Side-chain swaps in a minibinder against a ParE-like toxin

An arginine, with a second arginine beside it and a leucine one helical turn along, marks this site on the target, a ParE-like toxin of a bacterial type II ParDE toxin-antitoxin system. Structures and binding outcomes alike were computed, not measured.

Target sequence: MSRRLLFLPDARREFLSAVALYEEARPGLGAEFARAVEQAAGRALAFPRSGEPSVADTRCVGVAGFPFSLSYRSQGDGALLVLAVARPSRWNYWGGVTRRG

Starting binder: DEEEEKKEKKLIKKIVKKLEEKIDELDEAIEKGDKEEVKKRAKRMISMFEVVLAIFRFDKKFGAFQDFLEGLFKKVNSRVGKVLEKLFKFLKKQ

Modelled complex:
């Protein structure tokens, strides 16, 4: 039995924006970021309750090597919903993860 | 959310356009026979292509951009293949 993980449109845009930003800063860094996000998503899938608890029944898992985290929430069917791909100190500024999902 | 999906598509198109620009730049350097410029532009084009591949793999794994991205990826992948063939021929002659 496999658990599903879905990204909200806001989180997808944040992911793409960060990939573009990192690649502009240094060739190859965007691809490194994308791999790190994929790995963070995999950790959340494997151990959904191991993420740092946060506001509004969300949890966070860090993106290794980058100052980013995935903010996610469990759905009733066991699926995970990634609400944000953002710096931990900034996601409350963007109208909060509480308004997403 | 239809509005956010439009923003996503625009951002993906921008990233792919940057790759296409680097393909054009590499192709130009090969045509001029500028060995040092070919080396620089090849590294930059390949690095940007890896970004596009990472986005495509992310989509395959998480289902984020499928309908839109598949057609776009096929086109850009064909262009990369063609310029890589030119690059290999150029390097063999060196």
């Amino acid at each position: 039995m496999s658990r599903r993980l879905l990204f909200l449109p806001d989180a997808r845009r944040e992911f793409l924006s960060a990939v573009a930003l990192y690649e502009e800063a240094r060739p190859g860094l965007g691809a490194e970021f994308a791999r790190a996000v994929e790995q963070a998503a995999g950790r959340a899938l494997a151990f959904p309750r191991s993420g740092e608890p946060s506001v509004a029944d969300t949890r966070c898992v860090g993106v290794a090597g980058f100052p980013f985290s995935l903010s996610y929430r469990s759905q009733g069917d066991g699926a995970l919903l990634v609400l944000a791909v953002a710096r931990p100190s900034r996601w409350n500024y963007w109208g909060g993860v509480t308004r997403r999902g | 959310d239809e509005e956010e999906e439009k923003k996503e598509k625009k951002l993906i198109k921008k990233i792919v356009k940057k790759l296409e620009e680097k393909i054009d730049e590499l192709d130009e350097a090969i045509e001029k026979g500028d060995k040092e410029e070919v080396k620089k532009r090849a590294k930059r084009m390949i690095s940007m292509f890896e970004v596009v591949l990472a986005i495509f793999r992310f989509d395959k794994k998480f289902g984020a951009f499928q309908d839109f991205l598949e057609g776009l990826f096929k086109k850009v992948n064909s262009r990369v293949g063609k310029v890589l063939e030119k690059l290999f021929k150029f390097l063999k002659k060196q």

That arginine is the target's Arg12. The 94-residue binder began with its first helix along the target's Pro9 to Ala20, and its second running from the target's Pro27 toward Leu5 and Phe7. All swaps were in the binder, each variant being built on and compared with the baseline, the best design up to that point.

1. K18R with F62M was predicted to impair binding severely, and no reliable pose emerged. The binder's Lys18, in helix 1, had only grazed the target's Glu24, whereas Phe62, in helix 2, had rested against the target's Leu5, Phe7 and Ala41. Flexible methionine may replace a flat ring poorly there, though neither swap was tested alone.

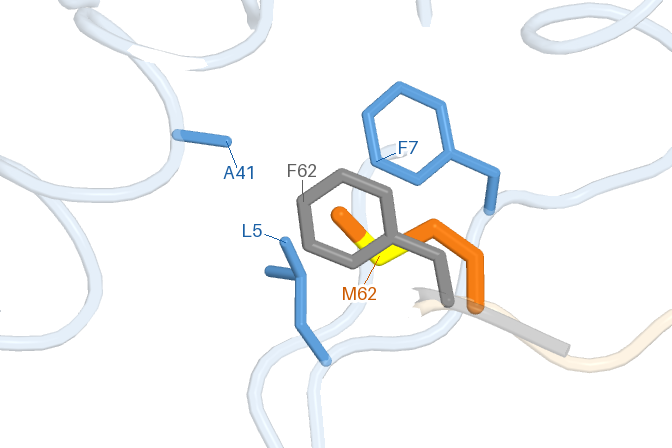
F62M near the target's Leu5, Phe7 and Ala41, with the old side chain gray, the new one orange and target residues blue. The close-ups each come from a single predicted structure, whose polar contacts are dashed; the text goes by what most predictions agree on, which may be fewer bonds.

2. With E4H and E8R, both in helix 1, predicted affinity fell sharply. The binder's His4 hydrogen-bonded to the target's Asp10 but lacked the glutamate's salt bridge to Arg13. At binder position 8, a salt bridge to the target's Arg12 became a close approach of positive charges. The arginine pair probably needs acidic partners.

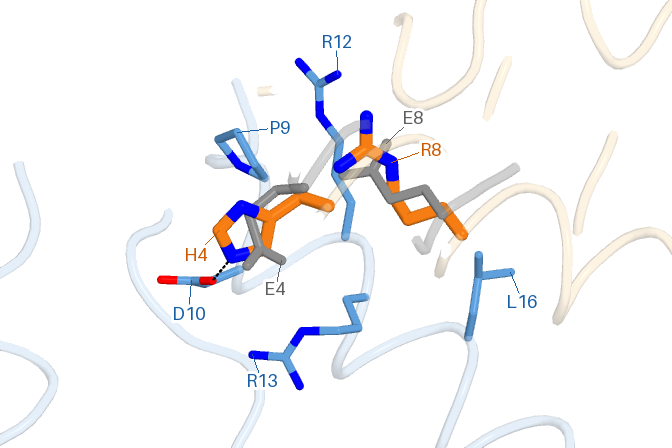
E8R and E4H beside the target's Pro9, Asp10, Arg12, Arg13 and Leu16.

3. E5Q with I55V was predicted to be neutral, leaving the baseline in place. The binder's Gln5 met the target's Pro9, and Val55, in helix 2, kept isoleucine's contact with the target's Leu16. A smaller branched side chain seemed adequate, although contacts elsewhere with the target's Arg12 and Ala20 lapsed.

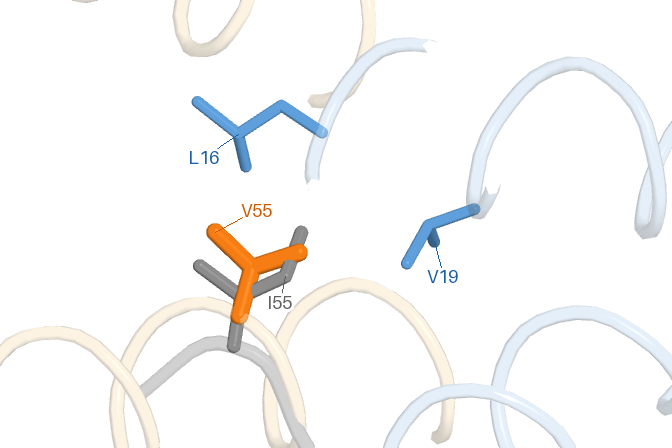
I55V with the target's Leu16 and Val19.

4. The variant carrying I55K and F65Y was far less likely to bind, by the model, and could not be placed with confidence. The binder's Ile55 and loop residue Phe65 had both covered the target's Leu16. Putting a charge against that hydrophobic side chain was plausibly costly, but the tyrosine's hydroxyl may also have contributed.

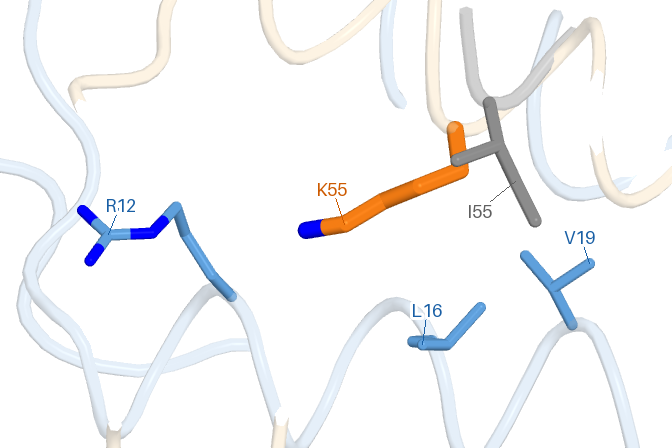
I55K with the target's Arg12, Leu16 and Val19.

5. V51A with V83L was predicted to diminish binding. In the binder's helix 2, Ala51 still reached the target's Glu23 but gave up valine's contacts with Gly30 and Ala31. Position 83, in helix 3, made no lasting target contact. Either the lost packing or a change within the binder could have been responsible.

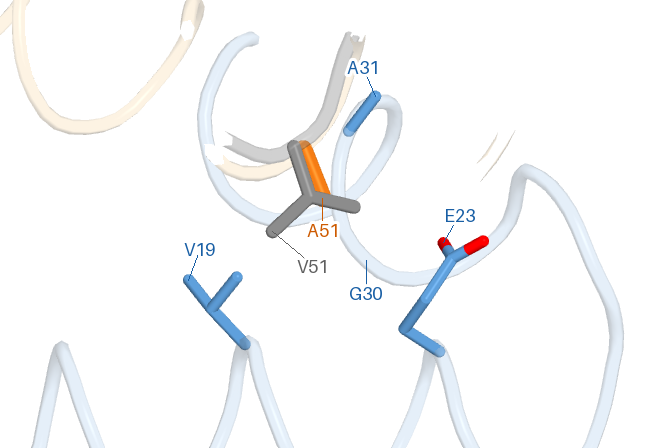
V51A with the target's Val19, Glu23, Gly30 and Ala31.

6. Predicted affinity fell with E8D and M48A. The binder's shorter Asp8 kept the salt bridge to the target's Arg12 but no longer lay against Arg12 and Arg13, suggesting that reach matters as well as charge. Position 48, in helix 2, only brushed the target's Glu23 either way, but the neighboring Ser47 lost its hydrogen bonds to the target.

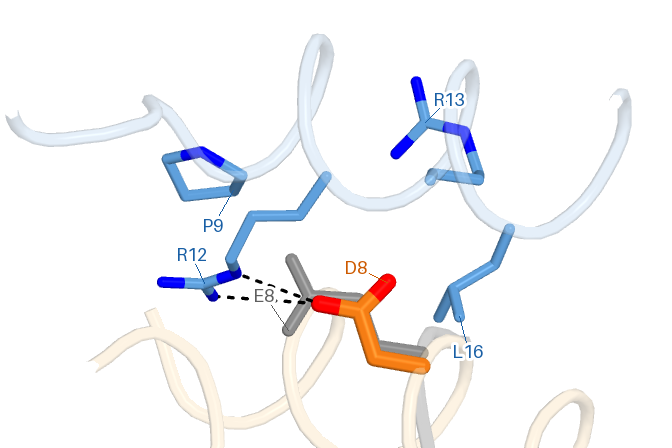
E8D with the target's Pro9, Arg12, Arg13 and Leu16.

7. E8D with V51I was predicted to be strongly deleterious, leaving no dependable pose. Since aspartate had allowed a pose in the previous variant, suspicion fell on the binder's Ile51, which may have crowded the target's Glu23, Gly30 and Ala31.

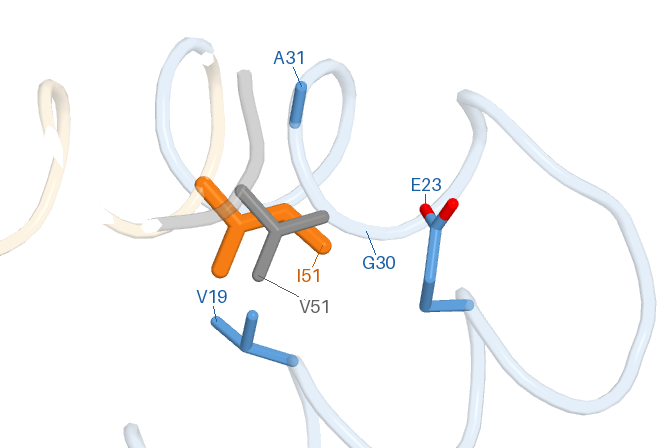
V51I with the target's Val19, Glu23, Gly30 and Ala31.

8. E4D with K35V was predicted to improve binding, and this variant became the baseline. The binder's Asp4 stayed against the target's Pro9 and close to the like-charged Asp10, while the salt bridge to Arg13 dropped out. Position 35, in helix 2, had no persistent target contact. The contacts did not explain the gain.

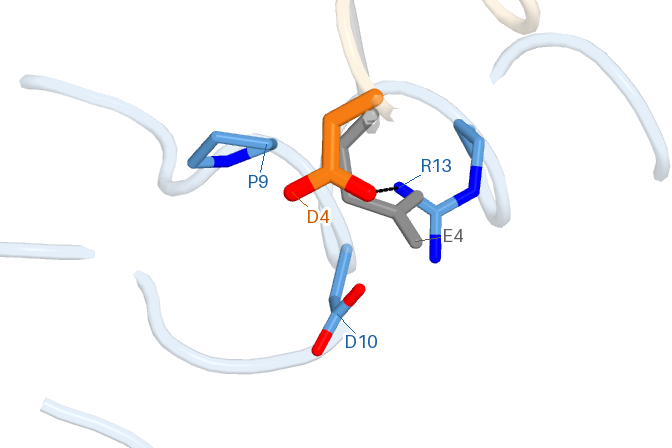
E4D with the target's Pro9, Asp10 and Arg13.

9. I55L with F62L was predicted to diminish binding greatly, and the model settled on no clear pose. Both binder positions stayed hydrophobic, so shape was the likely issue: leucine branches differently from the isoleucine that had met the target's Leu16, and lacks the ring that had met its Leu5 and Phe7.

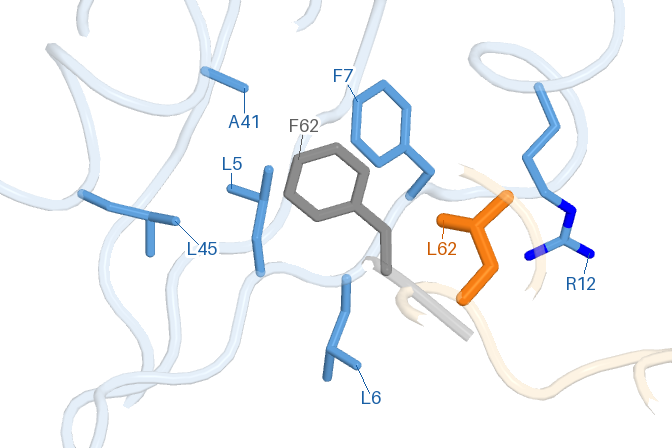
F62L with the target's Leu5, Phe7, Arg12 and Ala41.

10. Predicted affinity held about level with I15F and F62Y, which were not kept. In the binder's helix 1, Phe15 added the target's Val19 to the existing Ala20 contact. The binder's Tyr62 lost the target's Ala41 but retained Leu5 and Phe7, consistent with an aromatic ring suiting that patch.

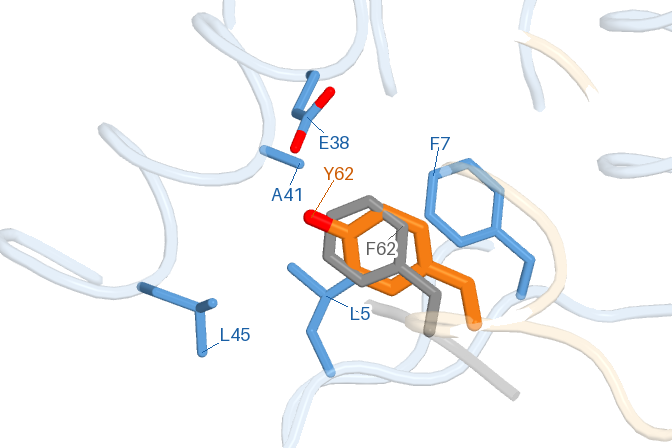
F62Y with the target's Leu5, Phe7, Glu38 and Ala41.

11. V38A with A64P was predicted to be deleterious. Binder position 38, in helix 2, had no regular target contact. In the loop, Pro64 only skimmed the target's Arg12, which alanine had rested against, and the binder's Phe65 left the target's Leu16. Proline's rigid backbone may have displaced the loop.

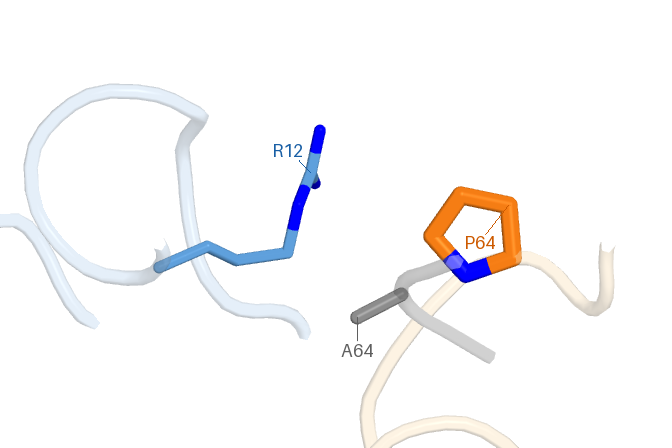
A64P beside the target's Arg12.

12. S47G with V76H was predicted to boost binding and gave the new baseline. Glycine, in the binder's helix 2, surrendered serine's hydrogen bonds to the target's Glu23 and Gly28 backbone, while position 76, in helix 3, made no sustained target contact. The binder's Glu8 and Ile15 gained the target's Leu16 as Ala64 and Phe65 lost their contacts. The binder may have reseated favorably, but neither swap could be credited alone.

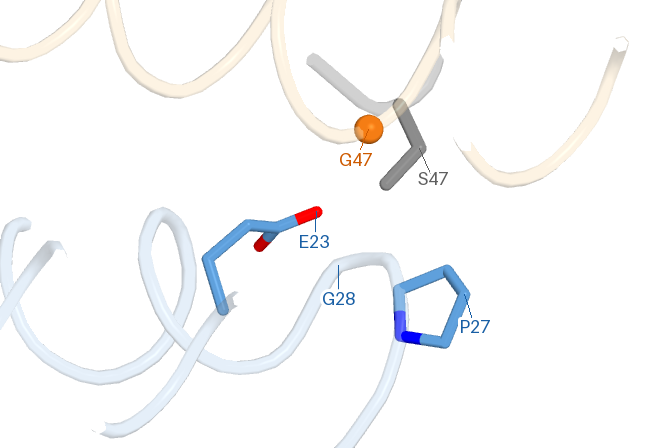
S47G with the target's Glu23, Pro27 and Gly28.

13. I15E with F62Y left predicted affinity essentially unchanged, and the baseline stood. The binder's Glu15 kept the target's Ala20 but lost Leu16, and Tyr62 again held the target's Leu5 and Phe7. Having accepted both a ring and an acid, binder position 15 appeared permissive.

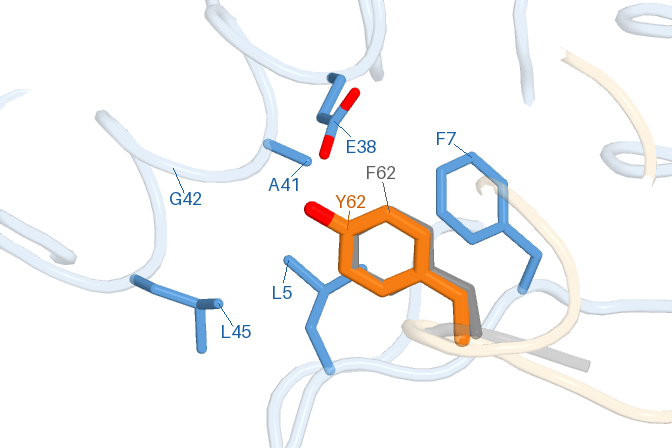
F62Y with the target's Leu5, Phe7, Glu38, Ala41 and Leu45.

14. K18H with K43R made the design less likely to bind, by the model. In this baseline the binder's Lys18 formed a salt bridge with the target's Glu24, and histidine, shorter and mostly uncharged, made no lasting contact. That loss was the likelier cause, since binder position 43, in helix 2, only grazed the target's Pro27 before and after.

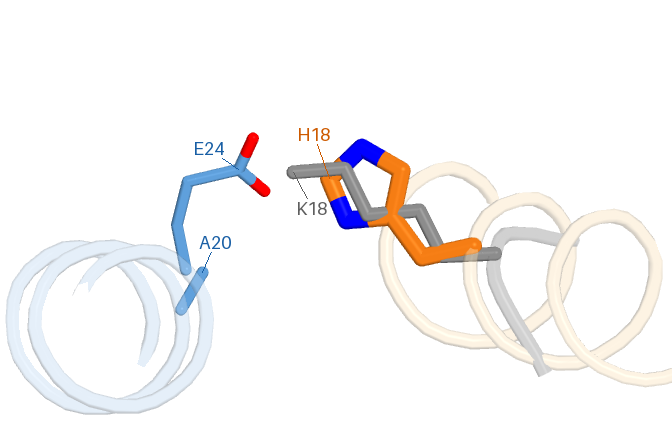
K18H with the target's Ala20 and Glu24.

15. Predicted affinity rose with M48Q and V51A, and both were carried forward. The binder's Gln48 kept a backbone hydrogen bond with the target's Glu23, while Ala51 retained Glu23 and released Val19 and Gly30. The binder's Lys22 gained a salt bridge to the target's Glu24, with Lys18 lying alongside. Because V51A had also featured in variant 5, its effect seemed to depend on the accompanying changes.

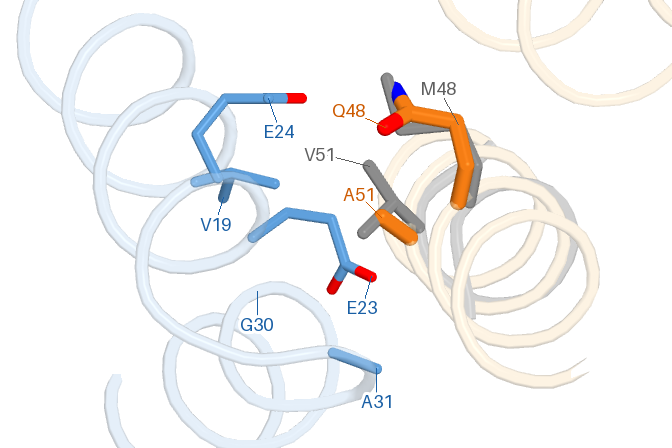
V51A and M48Q with the target's Val19, Glu23, Glu24, Gly30 and Ala31.

16. E8R with G47P was predicted to impair binding heavily, and no trustworthy pose was found. Arginine again removed the binder's acidic partner for the target's Arg12. Proline, which cannot donate a backbone hydrogen bond, may also have distorted the binder's helix 2.

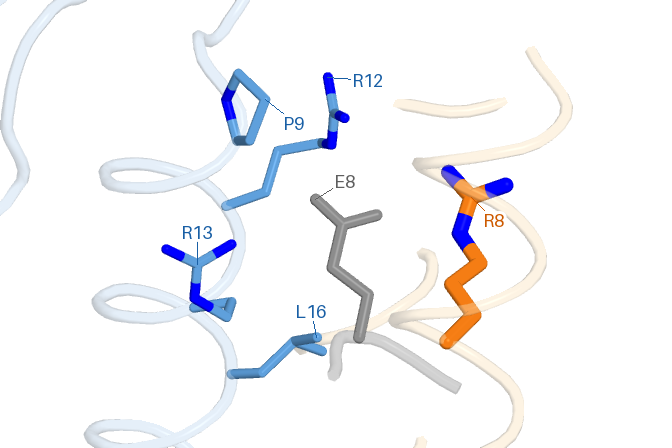
E8R, laid onto the earlier design's pose, with the target's Pro9, Arg12, Arg13 and Leu16.

17. Predicted affinity dropped steeply with K18F and K43I. The binder's Phe18 lost lysine's contact with the target's Glu24, and the salt bridge from the binder's Lys22 vanished too. Ile43 remained at the fringe of the target's Pro27. A hydrophobic ring probably suited the acidic Glu24 poorly.

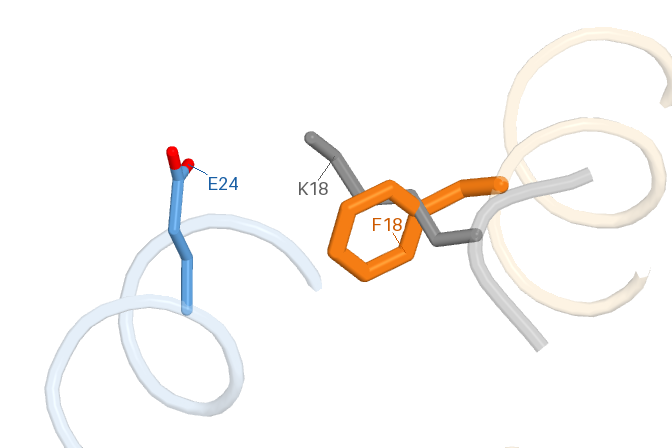
K18F near the target's Glu24.

18. G47R with A51F was predicted to be highly deleterious. The binder's Arg47 hardly engaged the target's Glu23, despite the opposite charge. Phe51 reached the target's Val19, Glu23 and Gly30, but the binder's Lys18 and Lys22 both lost the target's Glu24, and its Leu11 lost Arg13. The added bulk may have levered helix 1 away.

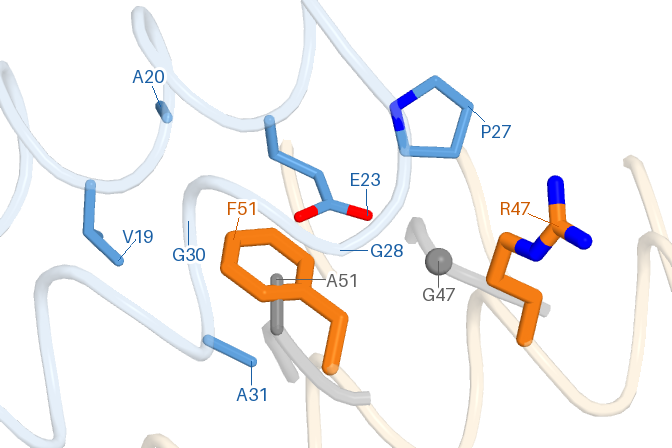
A51F and G47R with the target's Val19, Glu23, Pro27, Gly28 and Gly30.

The best design overall was variant 15, carrying E4D, K35V, S47G, M48Q, V51A and V76H. It was far more likely to bind than the start, by the model, and had a confidently predicted interface.

Final binder: DEEDEKKEKKLIKKIVKKLEEKIDELDEAIEKGDVEEVKKRAKRMIGQFEAVLAIFRFDKKFGAFQDFLEGLFKKHNSRVGKVLEKLFKFLKKQ

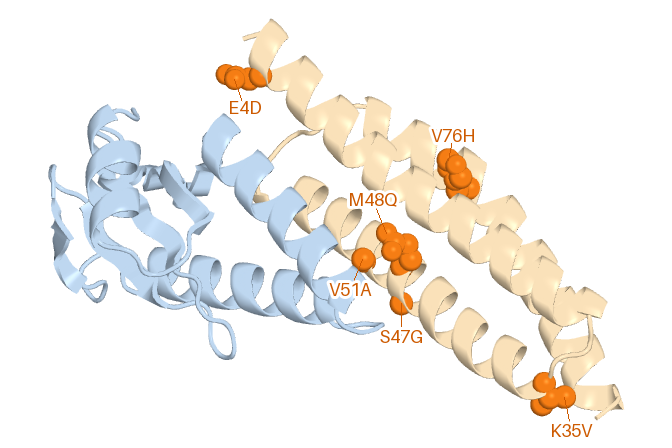
The final complex, with the target pale blue, the binder pale orange and side chains that differ from the start as orange spheres.

Although swaps were only tested in pairs, the predictions favored a hydrophobic center flanked by complementary charges. In the final model, the binder's Leu11, Ile12, Ile15, Ile55 and Phe65 covered the target's Leu16, while Phe58 and Phe62 met its Phe7. Position 55 did best with isoleucine or valine, and position 62 with an aromatic ring. Around that center, the binder's Glu8 paired with the target's Arg12, Asp4 with Arg13, Lys22 with Glu24, and Arg57 and Lys61 with Glu38. The predictions also favored lysine at binder position 18 and small residues at 47 and 51. They argued against reversing or shortening Glu8, putting charge at 55, losing the ring at 62, adding bulk at 51, and placing proline at 47 or 64.